Biochemist: Which two sequences are we starting from?

Structural biologist: The target, a cytoplasmic protein from Ignavibacteria or possibly one domain of it, is: MCGKTVHAQDAAKVAPDKVKVLFDNDKVRVLDFKFKPGEKTGMHSHPEYILYVLNGGTSKTTLSNGKTSEMTTKAGEVRWNEAVTHDNENIGKTEIHALVIELKTPTKK

The starting design, a 64-residue minibinder, is: MKTYKIKNDEDFEEFMDEILEILKEKMDDEDAREVYKIIRKIFEVMRKKRDLVSFFAELKQAIV

Computed backbone of the complex, before any changes:
């Protein structure tokens, strides 16, 4: 059996019908996230990542501590994001489609 | 954290420059440039409207 953390928090394991792994090497993993109005991803974790929006929408994000926020995105938007554990729900009227580019390289300062 | 809207080639290059600078702050120059190249290729494919599934299949074979 692989490590314990992969079971509970890996987006591709939590939501295999909404998340596809497009690329995975020792530096970067690229996930394709696609979810329709009313769908939820389930609670999952990302390391530091870049979000690239292919088709926008409005999502409600729930953090592991229960805090929620709403975010509206549009195609062509790009964001750098800190590591997070969250659940995303599509509360809008359009299918959300985005790439999540996870950075595996340890940060140095 | 900044949100970028990439509408044209100038926006794309500005974003890619920012990505490289952030990567250099977080990792040594060699790793930063390697990750930058991967990210840049991904965005070039997306902006040219090529098939991402085919692209990643080819990339996986070429790199790892």
């Amino acid at each position: 059996m692989c490590g314990k953390t992969v079971h509970a928090q890996d987006a591709a394991k939590v939501a295999p019908d909404k998340v596809k792994v497009l690329f995975d090497n020792d530096k970067v993993r690229v996930l394709d996230f696609k979810f329709k109005p009313g769908e939820k991803t389930g609670m999952h974790s990302h390391p530091e990542y870049i979000l690239y929006v292919l088709n926008g929408g409005t999502s409600k994000t729930t953090l592991s501590n229960g805090k929620t926020s709403e975010m509206t995105t549009k195609a062509g938007e790009v964001r750098w994001n800190e590591a997070v554990t969250h659940d995303n729900e599509n509360i809008g009227k359009t299918e959300i489609h985005a790439l999540v580019i996870e950075l595996k390289t340890p940060t140095k300062k | 954290m900044k949100t970028y809207k990439i509408k044209n080639d100038e926006d794309f290059e500005e974003f890619m420059d920012e990505i490289l600078e952030i990567l250099k702050e977080k990792m040594d120059d060699e790793d930063a440039r390697e990750v930058y190249k991967i990210i840049r290729k991904i965005f070039e494919v997306m902006r040219k409207k090529r098939d991402l599934v085919s692209f990643f299949a080819e990339l996986k074979q070429a790199i790892v």

Biochemist: Where do they meet?

Structural biologist: On a largely hydrophobic face of the target's strands, including F23, V28, I50, Y52, V78, W80, L99 and I101, with charged K27 and E48 in neighboring loops. The binder covers it with three helices and its N-terminal loop. All structures and binding outcomes here are predictions, with no experimental measurement behind them. Each round modifies the baseline, meaning the best design so far.

Biochemist: Round 1 puts K26Y's tyrosine in helix 1 and a tryptophan in helix 2: K26->Y and M46->W. What happens?

Structural biologist: The pair is expected to reduce affinity sharply and is dropped. Binder K26 had a salt bridge to target E48, and binder M46 lay against target Y52 and L99. The new complex cannot be placed reliably, so crowding by the rings is only a guess.

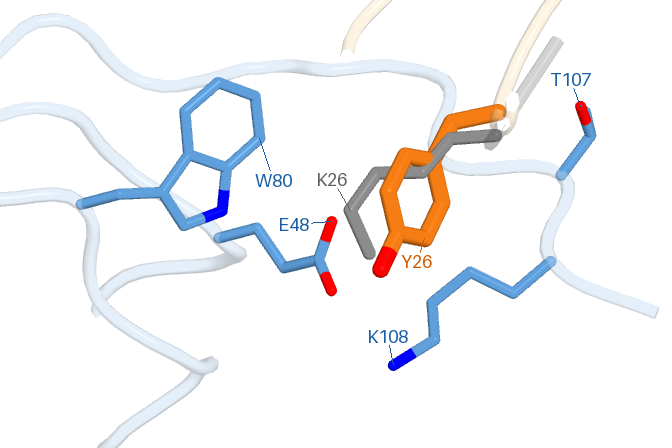
K26->Y near target E48 and W80, with the old side chain gray, the new one orange and target residues blue. These views use one predicted model apiece and draw its polar contacts as dashes; the text goes by what most predictions agree on, which may be fewer bonds.

Biochemist: What about round 2, with T3->P in the N-terminal loop and I39->V and M46->V in helix 2?

Structural biologist: Predicted affinity hardly moves, so the baseline stays. The proline keeps target R79 but loses E77. Binder V39 still meets target I50, while V46 keeps target Y52 and trades L99 for L54. Smaller hydrophobic side chains seem tolerated here.

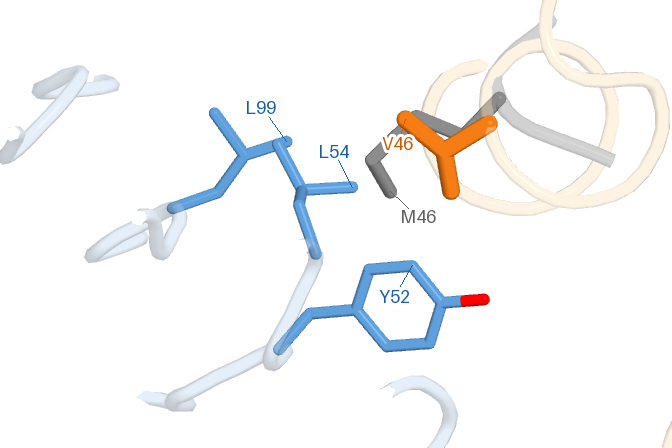
M46->V beside target Y52, L54 and L99.

Biochemist: Round 3 tries E25->Q in helix 1 and V64->T at the C-terminus.

Structural biologist: No real change in affinity is expected, and neither is kept. Binder position 25 has no lasting hold on the target either way, and V64 only grazed target N25.

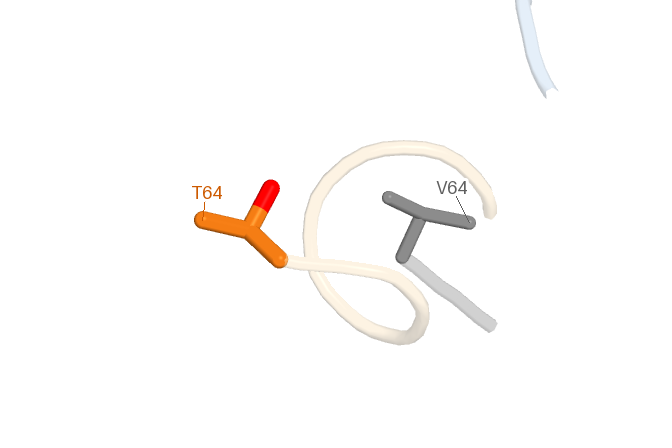
V64->T, with the old binder overlaid on the new pose and no target residue near enough to draw.

Biochemist: How do M1->Y at the N-terminus and F43->W in helix 2 fare in round 4?

Structural biologist: They leave expected affinity about level and are set aside. Binder residue 1 moves from target W80 to R79. The tryptophan keeps target Y52 but gives up V78 and I101, while binder F15 gains target I50. Gains and losses may cancel.

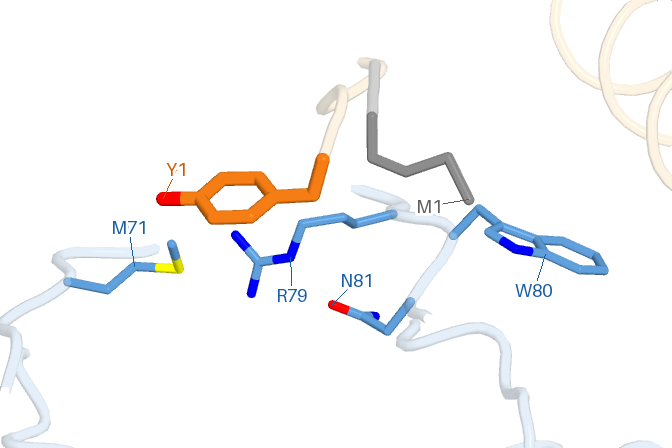
M1->Y with target M71, R79, W80 and N81.

Biochemist: Round 5 is F43->I alone.

Structural biologist: That is expected to enhance affinity and becomes the baseline. The isoleucine stays on target Y52, releasing V78 and I101, and binder F15 gains target I50. A compact side chain may let the helices settle better, but the tryptophan design showed these same shifts, so they don't explain the gain.

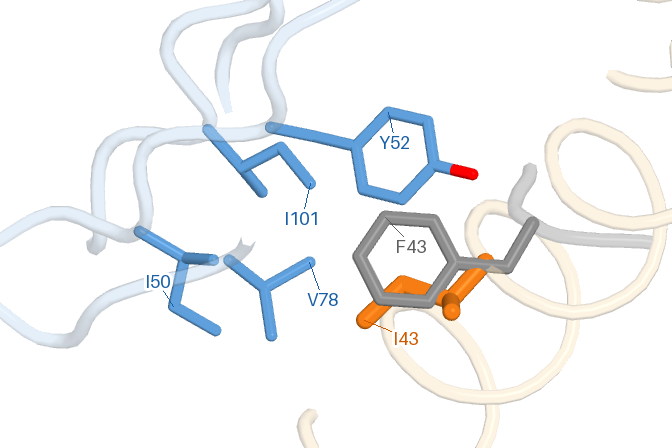
F43->I among target I50, Y52, V78 and I101.

Biochemist: And round 6, with T3->Y and I6->H in the N-terminal loop, plus V35->L in helix 2?

Structural biologist: Together they are expected to reduce affinity, so all are discarded. The leucine adds target V28 and L103, and the tyrosine moves from target E77 to R79. However, the histidine loses target V78, and binder F15 leaves target I50. Those hydrophobic losses may outweigh the additions.

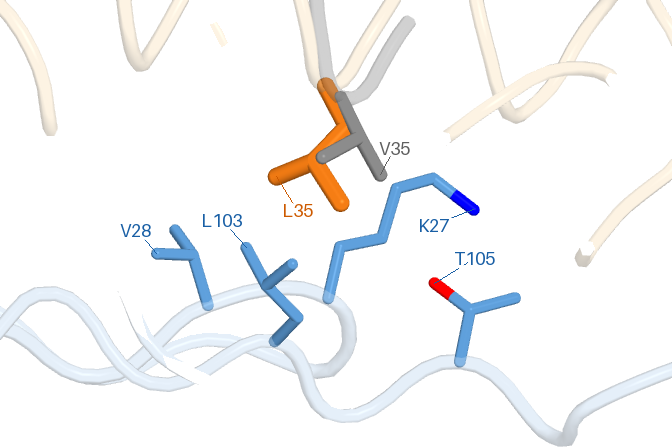
V35->L near target K27, V28, L103 and T105.

Biochemist: What does I39->V do by itself in round 7?

Structural biologist: Expected affinity is essentially unchanged, as is the baseline. Valine reaches target I50 as isoleucine did, so the extra carbon appears dispensable.

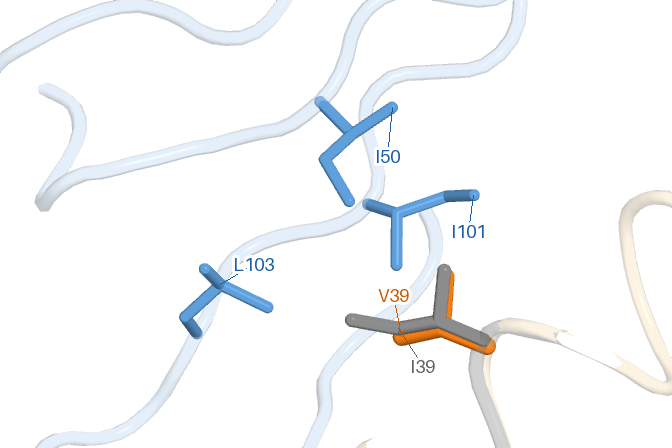
I39->V facing target I50, I101 and L103.

Biochemist: Round 8 changes helix 1 with I19->V and I22->L.

Structural biologist: These look neutral for predicted affinity and aren't retained. The shorter binder V19 keeps target I50 but loses W80, whose broad ring is still covered by the binder's new leucine.

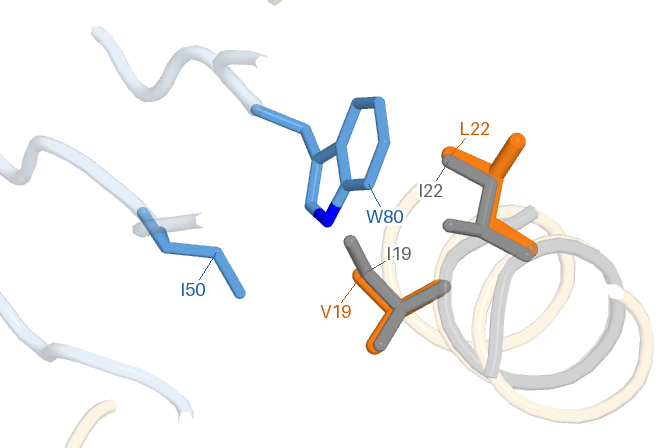
I19->V and I22->L beside target I50 and W80.

Biochemist: In round 9, helix 2 takes V35->I, I39->V and M46->V. What follows?

Structural biologist: The trio is expected to enhance affinity and is carried forward. Binder I35 stays against target K27, V39 now only skims its hydrophobic neighbors, and V46 holds target Y52 and L99 without L54. Binder D31 gains target P106, and binder R47 gains target Y52. The helix may seat better overall, though no single substitution can be credited.

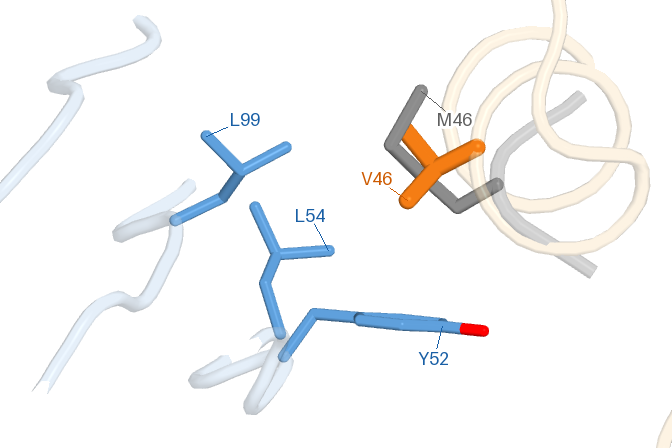
M46->V with target Y52, L54 and L99.

Biochemist: Round 10 combines K5->H and I6->T in the N-terminal loop with F56->I in helix 3.

Structural biologist: Affinity is expected to stay much the same, and the baseline stands. The threonine keeps target V78 and adds hydrogen bonds to target Y52 and the G76 backbone. Perhaps offsetting that, the histidine loses the bond to target A75's backbone, and binder I56 keeps target L22 but misses F23 and V30.

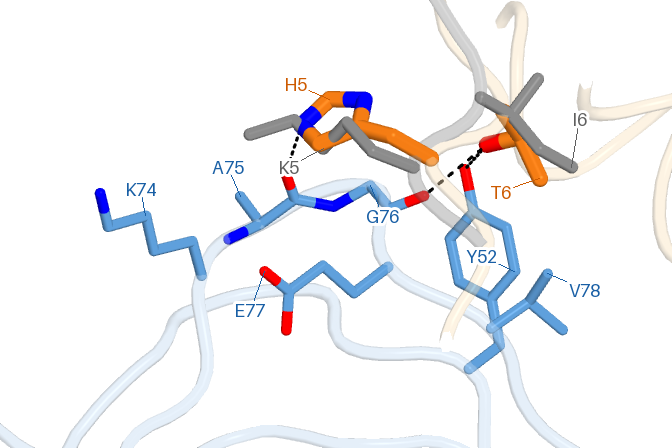
I6->T and K5->H with target Y52 and the stretch from K74 to V78.

Biochemist: What comes of round 11, with K5->R, M27->L in the loop after helix 1, and I42->A in helix 2?

Structural biologist: The set is expected to reduce affinity and is left behind. The arginine sits near target K74, another positive charge, and the leucine keeps target P106 but loses T105. Alanine scarcely reaches target I101, where isoleucine made a firm contact. Repulsion or a hydrophobic gap could contribute.

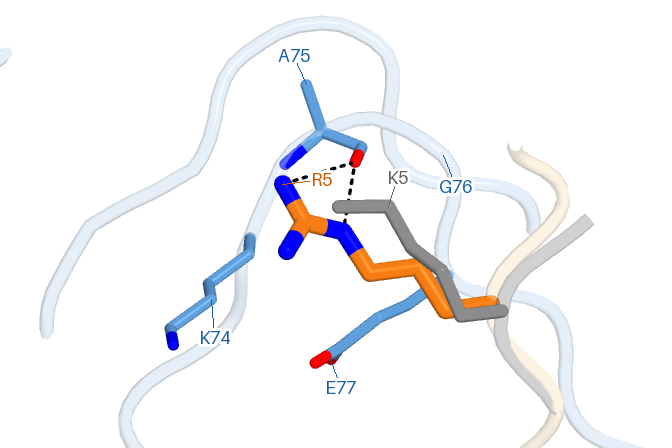
K5->R beside target K74, A75, G76 and E77.

Biochemist: Round 12 brings I19->P in helix 1, D28->S in the following loop and V64->G at the C-terminus.

Structural biologist: This combination is expected to enhance affinity, making it the new baseline. The proline keeps target W80 but loses I50, and binder F15 gains target W80. Neither the serine nor the glycine engages the target. Proline often bends a helix and might reposition this one, but contacts are also lost elsewhere, and the cause is unresolved.

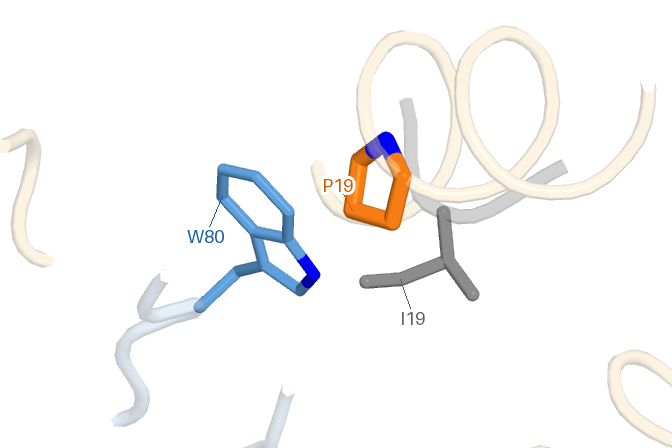
I19->P beside target W80, with the old binder overlaid on the new pose.

Biochemist: For round 13, what about T3->P and K5->V in the N-terminal loop, with I63->F in helix 3?

Structural biologist: A large drop in affinity is predicted, so none is adopted. The proline loses a hydrogen bond to target R79 and the valine loses one to target A75, although binder F63 gains a backbone bond to target N25. Binder F15 also lets go of target I50, R79 and W80, which may be the more serious loss.

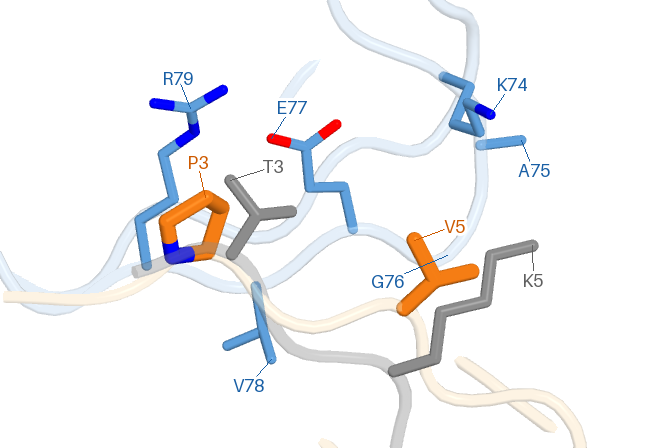
T3->P and K5->V along target K74 to R79.

Biochemist: Round 14 has K5->P, F15->W in helix 1 and F56->Y in helix 3.

Structural biologist: They are expected to reduce affinity greatly, and the baseline holds. The proline loses the bond to target A75. The tryptophan retains only target V78, giving up I50, R79 and W80, and the tyrosine retains only target L22. Larger, more polar rings may fit these hydrophobic patches poorly, though the effects can't be separated.

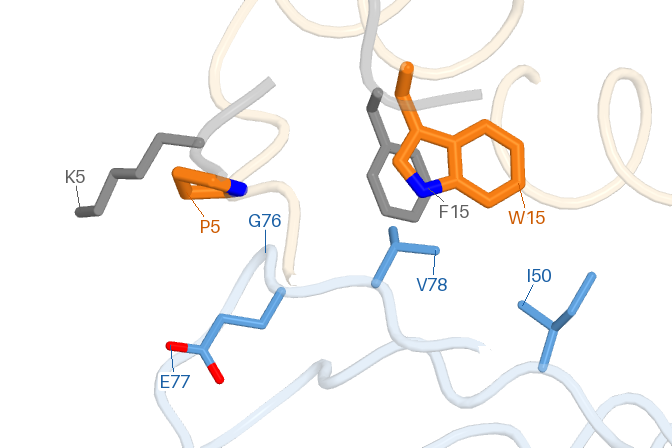
F15->W and K5->P near target I50, G76, E77 and V78, with the old binder overlaid on the new pose.

Biochemist: Round 15 tests K26->R alone.

Structural biologist: It makes little difference to expected affinity, and lysine stays. Arginine preserves the salt bridge to target E48 and adds a hydrogen bond to target T105, with no evident benefit.

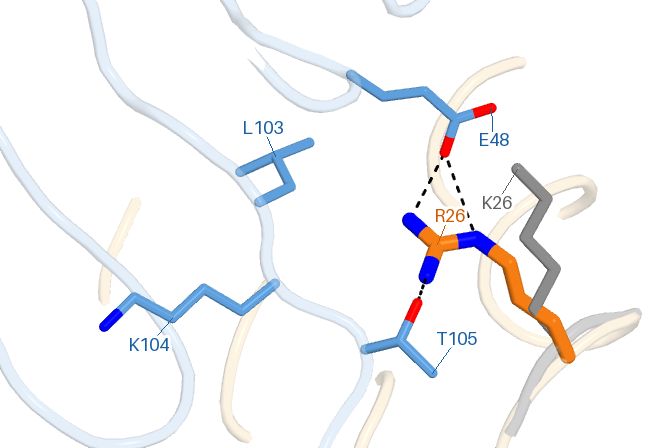
K26->R near target E48, L103, K104 and T105.

Biochemist: How about T3->P with K41->M, in helix 2, for round 16?

Structural biologist: The pair is expected to enhance affinity and joins the baseline. The proline lies against target E77 and R79, losing threonine's hydrogen bond, while the backbone of binder M1 gains one to target R79. Binder position 41 stays off the interface. Proline may stiffen the loop usefully, but it also appeared in a neutral set and a much poorer one, so its own contribution is uncertain.

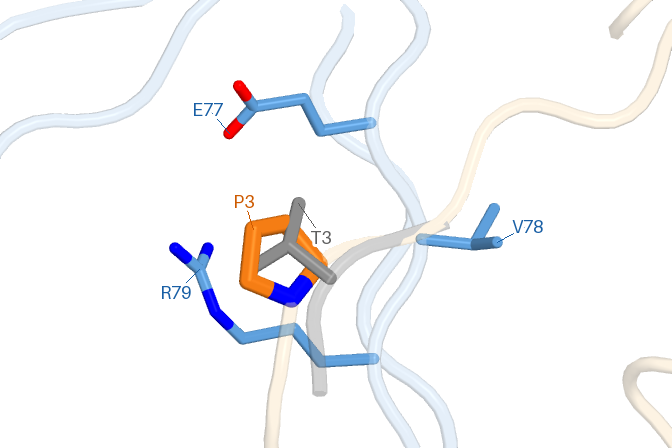
T3->P beside target E77, V78 and R79.

Biochemist: Round 17 pairs I6->K with E34->V in helix 2.

Structural biologist: Predicted affinity falls steeply, and both are rejected. The lysine loses target V78, and the valine still touches target K27 but cannot keep the salt bridge. The binder shifts, with its M1 and P3 losing target R79. Position 6 may be an anchor, since the histidine design also lost that contact and suffered, while the threonine design kept it and held level.

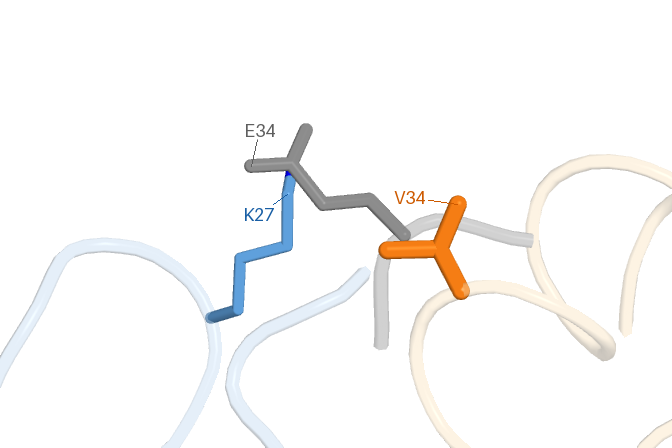
E34->V beside target K27.

Biochemist: What do Y36->V and V45->G, both in helix 2, do in round 18?

Structural biologist: They are expected to enhance affinity, and both are kept. Neither position holds the target before or after. Binder I35 gains target L103 and binder K60 gains target F23, while binder D31 loses its salt bridge to target K27. The effect is presumably indirect, perhaps through how the helices sit together.

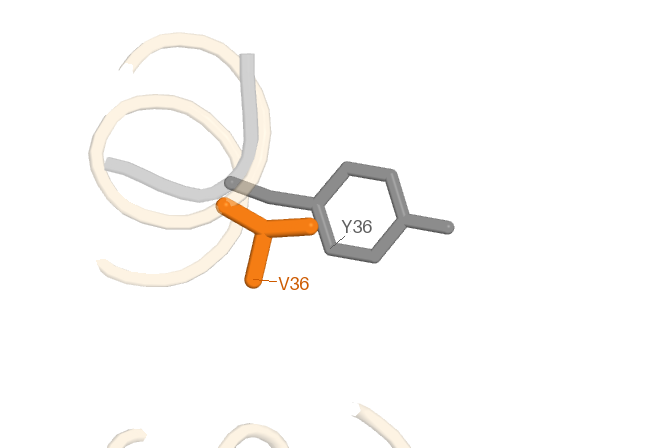
Y36->V, with no target residue near enough to draw.

Biochemist: Round 19 tries K26->E and M27->Q.

Structural biologist: Expected affinity is about the same, so the baseline remains. The glutamate replaces the salt bridge to target E48 with a like-charge encounter, but hydrogen-bonds to target T105. The glutamine bonds to target K104's backbone, and binder D31 regains its salt bridge to target K27. These gains may compensate.

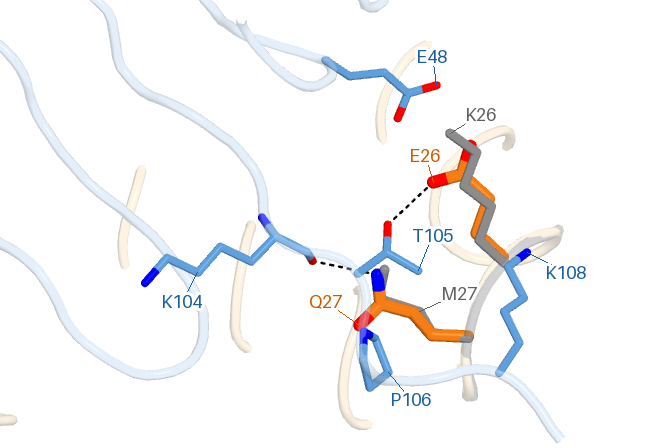
K26->E and M27->Q near target E48, K104, T105, P106 and K108.

Biochemist: Which design comes out best overall?

Structural biologist: The one from round 18, which is expected to enhance affinity greatly over the start and has a confidently modelled interface. It carries T3->P, I19->P, D28->S, V35->I, Y36->V, I39->V, K41->M, F43->I, V45->G, M46->V and V64->G.

Its sequence is: MKPYKIKNDEDFEEFMDEPLEILKEKMSDEDAREIVKIVRMIIEGVRKKRDLVSFFAELKQAIG

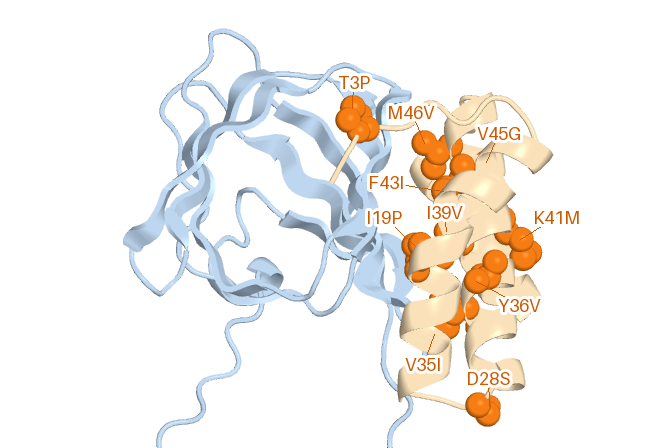
The final complex, with the target pale blue, the binder pale orange and side chains that differ from the start as orange spheres.

Biochemist: So what does this target want from a binder?

Structural biologist: The predictions favor broad hydrophobic coverage. In helix 1, binder F15 spans target I50, V78, R79 and W80, with binder P19 and I22 also on that tryptophan. Helix 2 suits compact, branched side chains: binder I35 by target K27 and L103, V39 on target I50, I42 on target I101, and I43 and V46 on target Y52. In helix 3, binder F56 covers target L22, F23 and V30.

They also favor an N-terminal loop lying along target A75 to W80, with binder Y4 pairing its backbone with target V78 and a branched residue at position 6 touching that valine. The polar rim looks more forgiving, since the salt bridge from binder K26 to target E48 can be traded away when other polar contacts form.

The changes to be wary of are histidine or lysine at binder position 6, alanine at 42, tryptophan at 15 or 46, and anything that pulls F15 off its patch. Each appeared only in combinations, so these are cautions drawn from the predictions, with the individual effects unresolved.